User: Which surface does this antibody Fv cover on its target, a DUF2917 domain-containing protein from Geobacteraceae?

Target: MEIGLDNGAVLGIDGRGQGFVLRCLAGCLWVTRGDGRDYFIKAGKTMEFGRSDSVVVEAWGEARVLFVTPVGKEREGIVAPAWHLVSTP

Starting design: VH: EVQLVESGGGLVQPGGSLRLSCAASGFPIYIRKINWVRQAPGKGLEWVSYISHVEGKTYYADSVKGRFTISRDNAKNSLYLQMNSLRAEDTAVYYCARPSPEITEGTGHIYLGYWGQGTLVTVSS VL: DIVMTQSPLSLPVTPGEPASISCRSSQSLLDSDGNNLLDWYLQKPGQSPQLLIYLVSNRYSGVPDRFSGSGSGTDFTLKISRVEAEDVGVYYCMQSLELYTFGQGTRLEIK

Expert: It covers strands bearing Trp30, Phe40, Glu58 and Trp60, the loop from Gly34 to Asp38, and the tail around Val86. Binder residues are marked heavy or light and numbered sequentially along each chain; unmarked residues are the target's. All structures and binding outcomes here are computed predictions, with nothing measured.

User: The first round combines heavy Y30D/I110E with light E98D. Heavy Tyr30 grazes His84 and Val86, heavy Ile110 rests on Trp30, Asp38 and Phe40, and light Glu98 has no stable contact. Does the variant retain less affinity than the start?

Expert: Yes, it is predicted to retain less, and it has no reliable pose. Glutamate beside Asp38 may be repelled, but the three mutations cannot be separated.

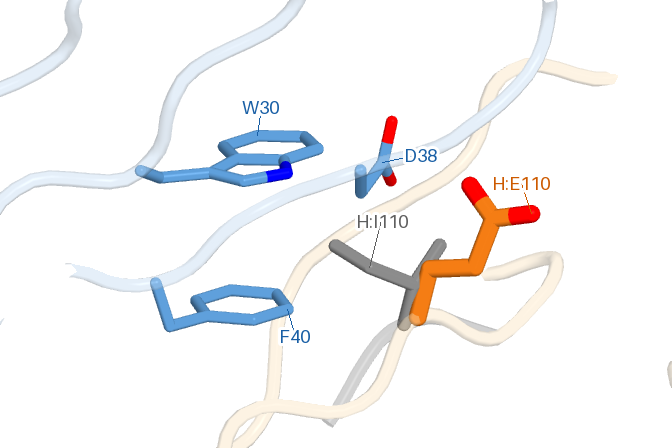
Heavy I110E near Trp30, Asp38 and Phe40, with the old side chain gray, the new one orange and target residues blue. In every panel, a dashed line is a polar contact in that particular model; the description keeps to bonds found in a majority of the models.

User: Heavy His53 in CDR-H2 lies against Gly34. Say whether heavy H53N raises binding.

Expert: It doesn't; predicted binding is flat. Asparagine hydrogen-bonds to Thr32 while heavy Ile31 loses contact with Val56, so gain and loss may cancel.

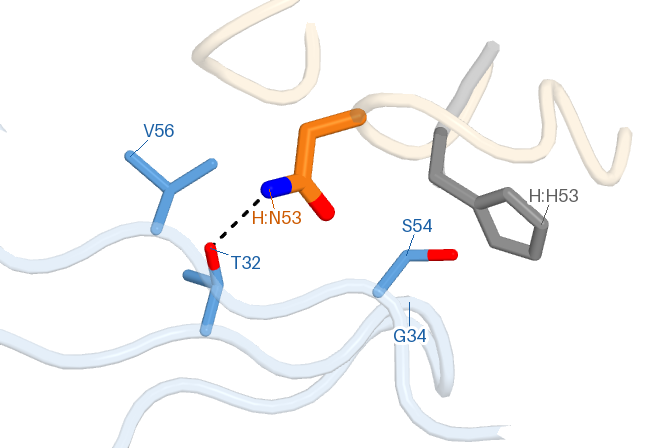
Heavy H53N with Thr32, Gly34, Ser54 and Val56.

User: Heavy Ile31 in CDR-H1 sits on Val56 and Val86. Where does heavy I31E stand against the best design so far?

Expert: Behind it in predicted binding, with no dependable pose. Two valines offer a carboxylate no partner, so covering them with a charge is probably costly.

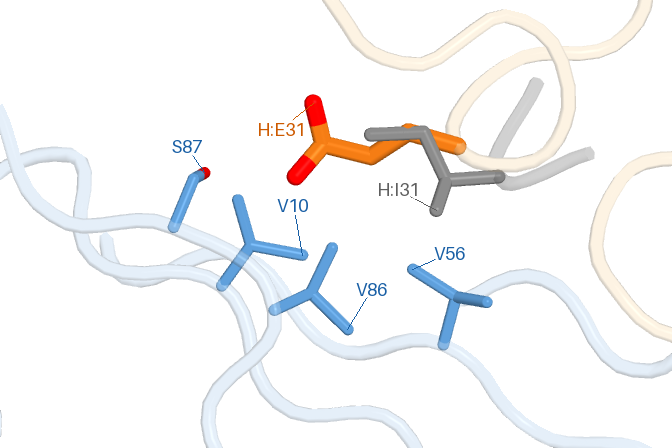
Heavy I31E, laid onto the earlier pose, with Val10, Val56, Val86 and Ser87.

User: Heavy Pro28 touches Val86 in the tail. Would heavy P28T bind less well?

Expert: No, about as well in the prediction. Threonine keeps Val86, reaches Pro89 and hydrogen-bonds to the Ser87 backbone, while heavy Ile31 loses Val56. The added tail contacts bring no evident net gain.

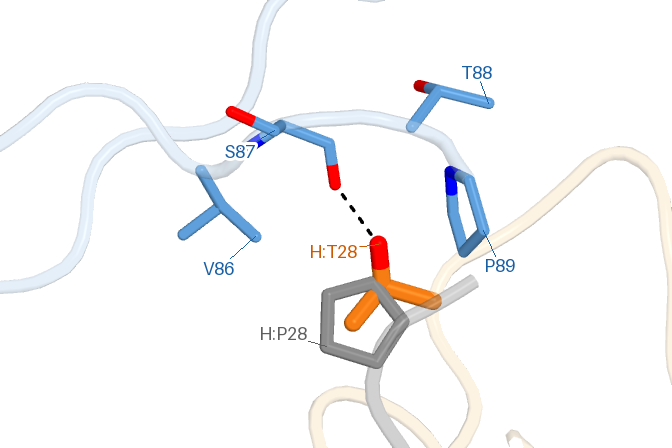
Heavy P28T with Val86, Ser87, Thr88 and Pro89.

User: Heavy Arg32 lies on Trp30 and forms a salt bridge with Glu58, heavy His109 brushes Phe40, and light Tyr100 has no lasting contact. Does heavy R32Q/H109Y with light Y100K disrupt association?

Expert: Yes, predicted association is disrupted, and the pose is uncertain. Neutral glutamine cannot form that salt bridge, a plausible cause, though the other mutations may contribute.

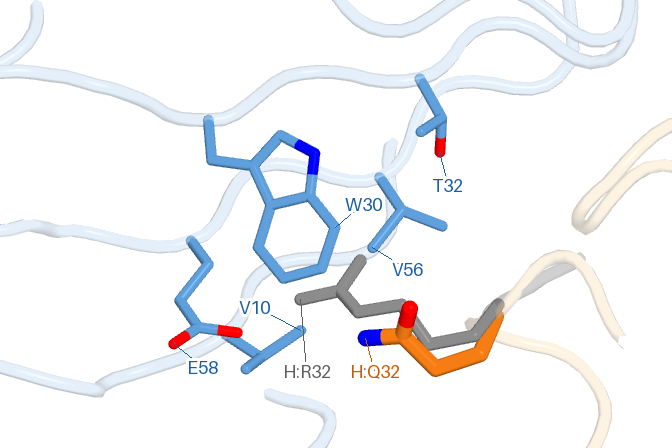
Heavy R32Q, laid onto the earlier pose, with Val10, Trp30, Thr32, Val56 and Glu58.

User: Heavy His53 meets Gly34, heavy Tyr59 has no steady partner, and heavy Ile103 in CDR-H3 contacts Cys28, Phe40 and Trp60. Does heavy H53N/Y59E/I103W enhance binding?

Expert: Yes, it enhances predicted binding and becomes the best design so far. Heavy Asn53 hydrogen-bonds to Thr32 and the Gly34 backbone, heavy Trp103 covers the same patch as isoleucine, and heavy Glu59 makes no steady contact. Heavy Glu55 gains a hydrogen bond to Ser54 and heavy Lys57 one to the Asp35 backbone, while heavy Pro101 leaves Trp60. CDR-H2 may be better seated, but H53N alone is level, so no single mutation earns the credit.

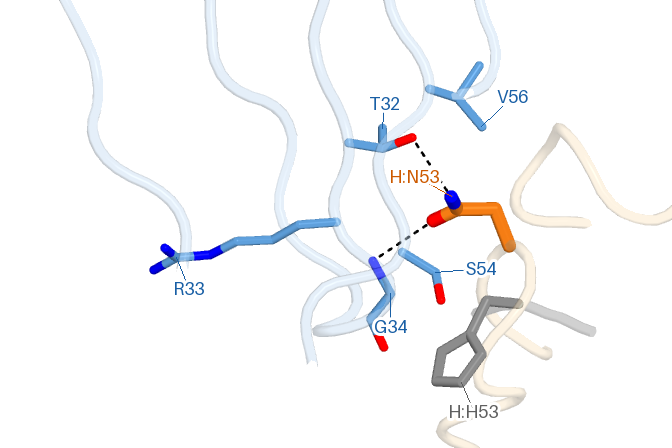
Heavy H53N with Thr32, Arg33, Gly34, Ser54 and Val56.

User: Heavy Gly26 skims Thr88 and Pro89. Does heavy G26S retain less affinity than the best design so far?

Expert: No, predicted affinity is about the same. Serine touches those residues just as lightly, probably too far out on the rim to matter.

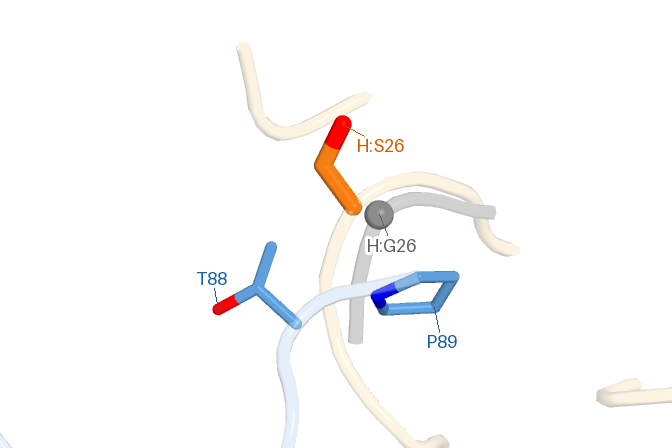
Heavy G26S with Thr88 and Pro89.

User: Heavy Ile110 in CDR-H3 rests on Trp30, Asp38 and Phe40. Say whether heavy I110T raises binding.

Expert: It does, by a large predicted margin, and it is carried forward. Threonine keeps all three contacts and adds a hydrogen bond to Asp38, although heavy Lys33 loses its salt bridge there. Branched like isoleucine but bearing a hydroxyl, it likely suits both the aromatic rings and the carboxylate. The glutamate tried earlier would instead set like charges together.

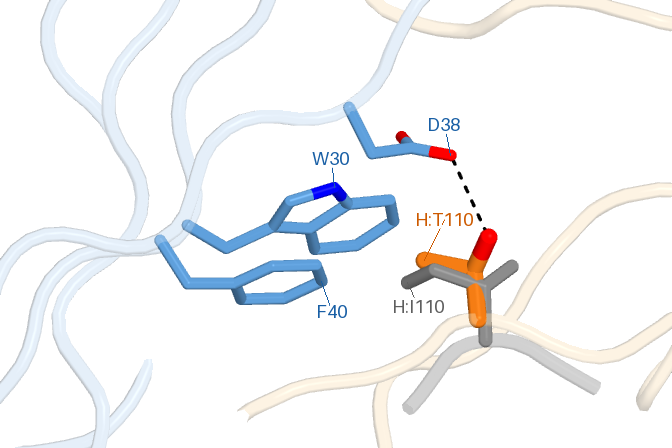
Heavy I110T with Trp30, Asp38 and Phe40.

User: Heavy Val54 leans on the target's Ser54. Where does heavy V54G stand against the best design so far?

Expert: Ahead in predicted binding, so it is kept too. Glycine hardly reaches Ser54, and the heavy Glu55 side chain loses its hydrogen bond and packing there. The contacts don't explain the gain; glycine may let the loop turn with less strain.

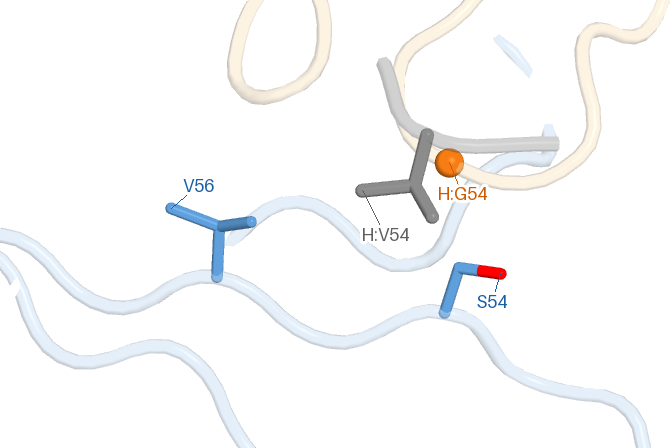
Heavy V54G with Ser54 and Val56.

User: Heavy Asn53 now hydrogen-bonds to Thr32 and the backbones of Gly34 and Ser54. Would heavy N53F bind less well?

Expert: Yes, far less well in the prediction. The ring presses against Arg33, Gly34, Ser54, Val55 and Val56, but cannot make those hydrogen bonds. It probably covers polar groups without satisfying them, whereas asparagine and the original histidine both offer polar atoms.

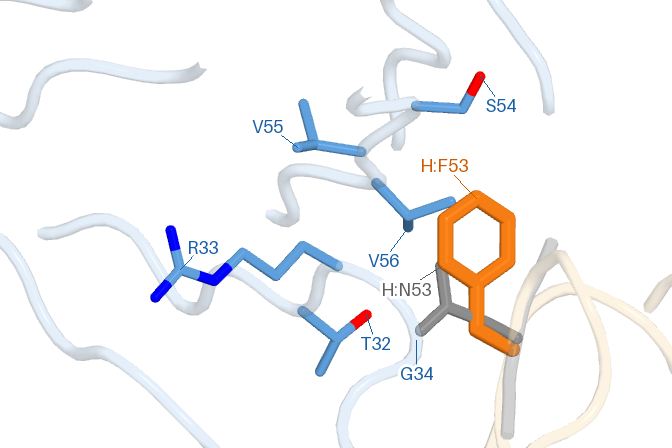
Heavy N53F with Thr32, Arg33, Gly34, Ser54, Val55 and Val56.

User: Heavy Glu55 hydrogen-bonds to Ser54 through its own backbone. Does heavy E55G disrupt association?

Expert: No, predicted association is essentially unaffected. Glycine holds no steady contact, which suggests that this bond contributes little.

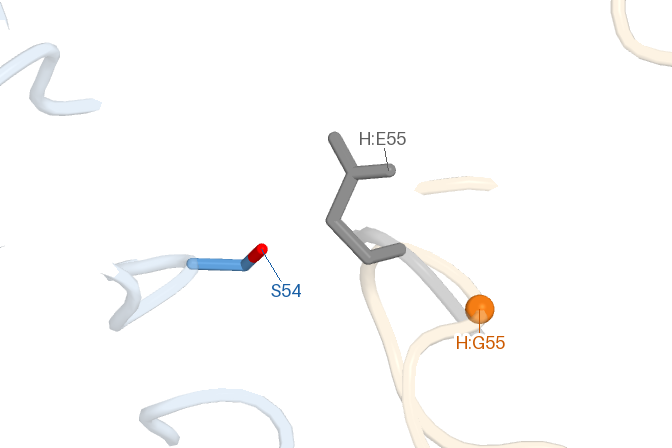
Heavy E55G with Ser54.

User: Heavy Trp103 lies across Cys28, Leu29, Phe40 and Trp60. Does heavy W103V enhance binding?

Expert: No, predicted binding is about unaltered, and tryptophan stays. Valine keeps all but Leu29, and heavy Pro101 picks up Phe40. This patch seems to accept hydrophobic side chains of quite different sizes.

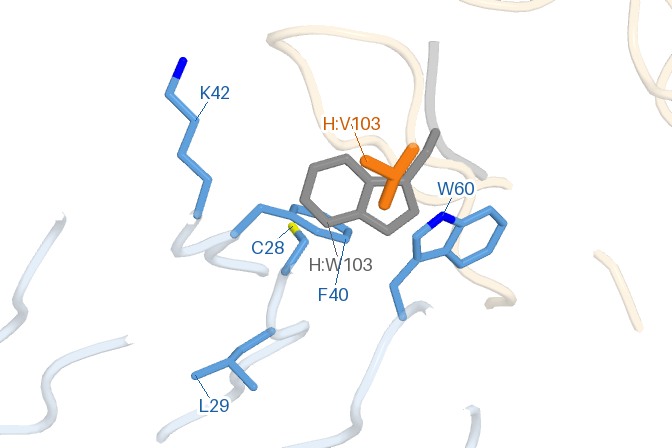
Heavy W103V with Cys28, Leu29, Phe40, Lys42 and Trp60.

User: Heavy Arg32 engages Trp30 and Glu58, heavy Gly54 grazes Ser54, and the heavy Gly106 backbone hydrogen-bonds to Lys42. Does heavy R32G/G54R/G106K retain less affinity?

Expert: Yes, far less is predicted, with no trustworthy pose. Losing the salt bridge, crowding the CDR-H2 turn and placing lysine near Lys42 could each contribute.

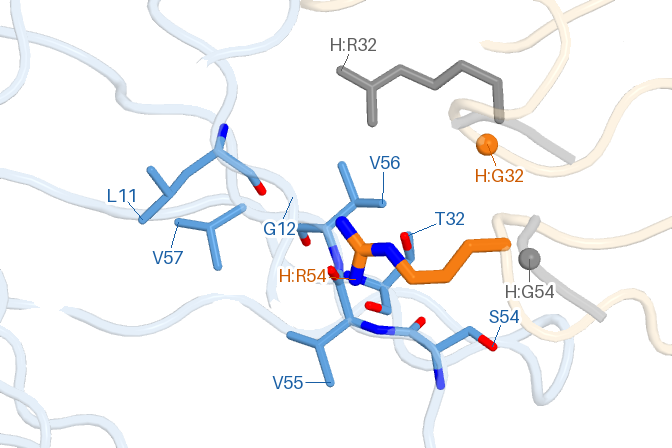
Heavy G54R and R32G, laid onto the earlier pose, with Gly12, Thr32, Ser54 and Val56.

User: Besides heavy Arg32 on Trp30 and Glu58, there is heavy Lys33 bonding to the Gly36 backbone, and heavy Asn53 to Thr32, Gly34 and Ser54. Say whether heavy R32K/K33N/N53F raises binding.

Expert: It doesn't; it lowers predicted binding sharply. Heavy Lys32 and Asn33 preserve their predecessors' contacts, but heavy Phe53 again replaces hydrogen bonds with packing. Heavy Pro28 and Ile31 also lose Val86, and heavy Lys57 its bond to Asp35. N53F is very damaging alone and could account for the drop, leaving the other two mutations unjudged.

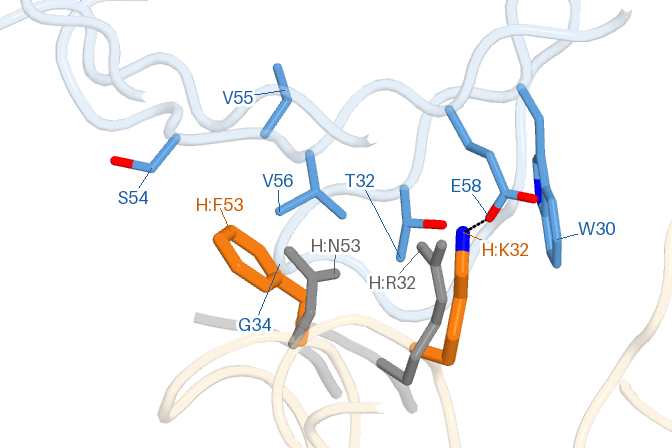
Heavy N53F and R32K with Trp30, Thr32, Gly34, Ser54, Val56 and Glu58.

User: Heavy Pro28 still touches Val86. Where does heavy P28L stand against the best design so far?

Expert: Level with it in predicted binding. Leucine adds Pro89, as threonine does, again without benefit, so this edge position appears tolerant.

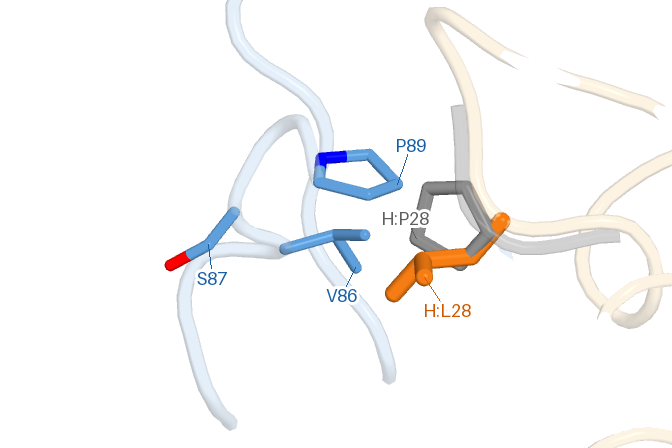
Heavy P28L with Val86, Ser87 and Pro89.

User: Heavy Arg32 lies on Trp30 and pairs with Glu58. Would heavy R32S bind less well?

Expert: Yes, far less well by prediction, and no pose is convincing. Serine is uncharged and probably too short to cover Trp30. This single mutation isolates the arginine's importance and fits the earlier losses involving glutamine and glycine.

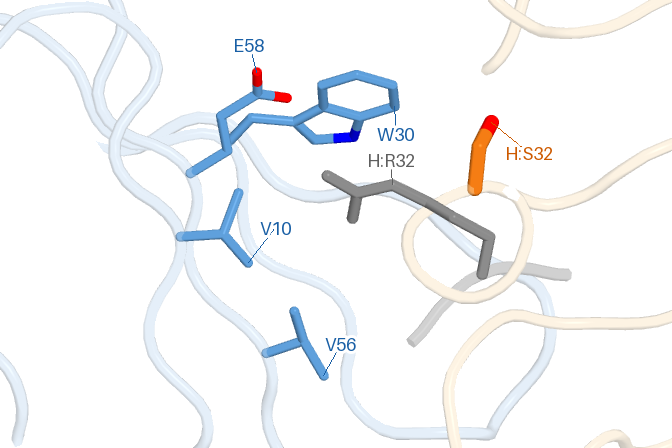
Heavy R32S with Val10, Trp30, Val56 and Glu58.

User: Which design is best overall?

Expert: The one carrying heavy H53N/V54G/Y59E/I103W/I110T, with the light chain unchanged. It is predicted to bind far better than the start, with a confidently modelled interface.

Final design: VH: EVQLVESGGGLVQPGGSLRLSCAASGFPIYIRKINWVRQAPGKGLEWVSYISNGEGKTEYADSVKGRFTISRDNAKNSLYLQMNSLRAEDTAVYYCARPSPEWTEGTGHTYLGYWGQGTLVTVSS VL: DIVMTQSPLSLPVTPGEPASISCRSSQSLLDSDGNNLLDWYLQKPGQSPQLLIYLVSNRYSGVPDRFSGSGSGTDFTLKISRVEAEDVGVYYCMQSLELYTFGQGTRLEIK

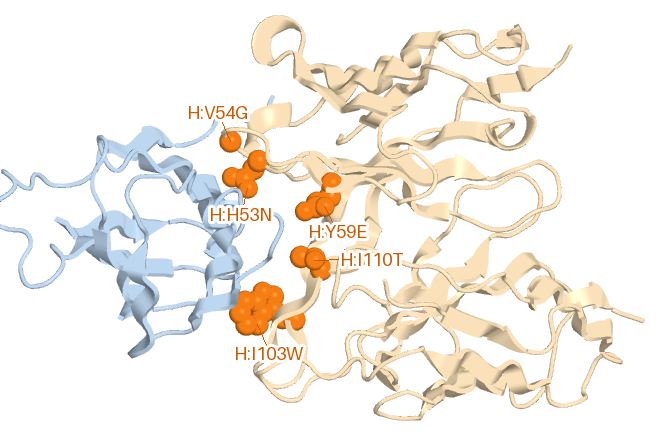
The whole final complex, with the target pale blue, the binder pale orange and side chains differing from the start as orange spheres.

User: What does this target want from a binder?

Expert: The predictions favor an interface carried by the heavy chain. Heavy position 32 needs a long, positive side chain across Trp30 and Glu58; arginine is the supported choice, and lysine keeps the contacts but is untested alone. Heavy 110 does best with threonine, packing on Trp30 and Phe40 while hydrogen-bonding to Asp38. Heavy 53 suits a polar residue such as asparagine against Thr32 and the nearby backbone, and glycine is preferred over valine at heavy 54.

Hydrophobic side chains fit at heavy 31, over Val56 and Val86, and at heavy 103, over Cys28, Phe40 and Trp60, where size matters little. Heavy 26, 28 and 55 tolerate the mutations tried without gaining from them.

The predictions argue against removing the positive charge at heavy 32, putting phenylalanine at heavy 53, or placing an acid at heavy 31 and, less certainly, at heavy 110.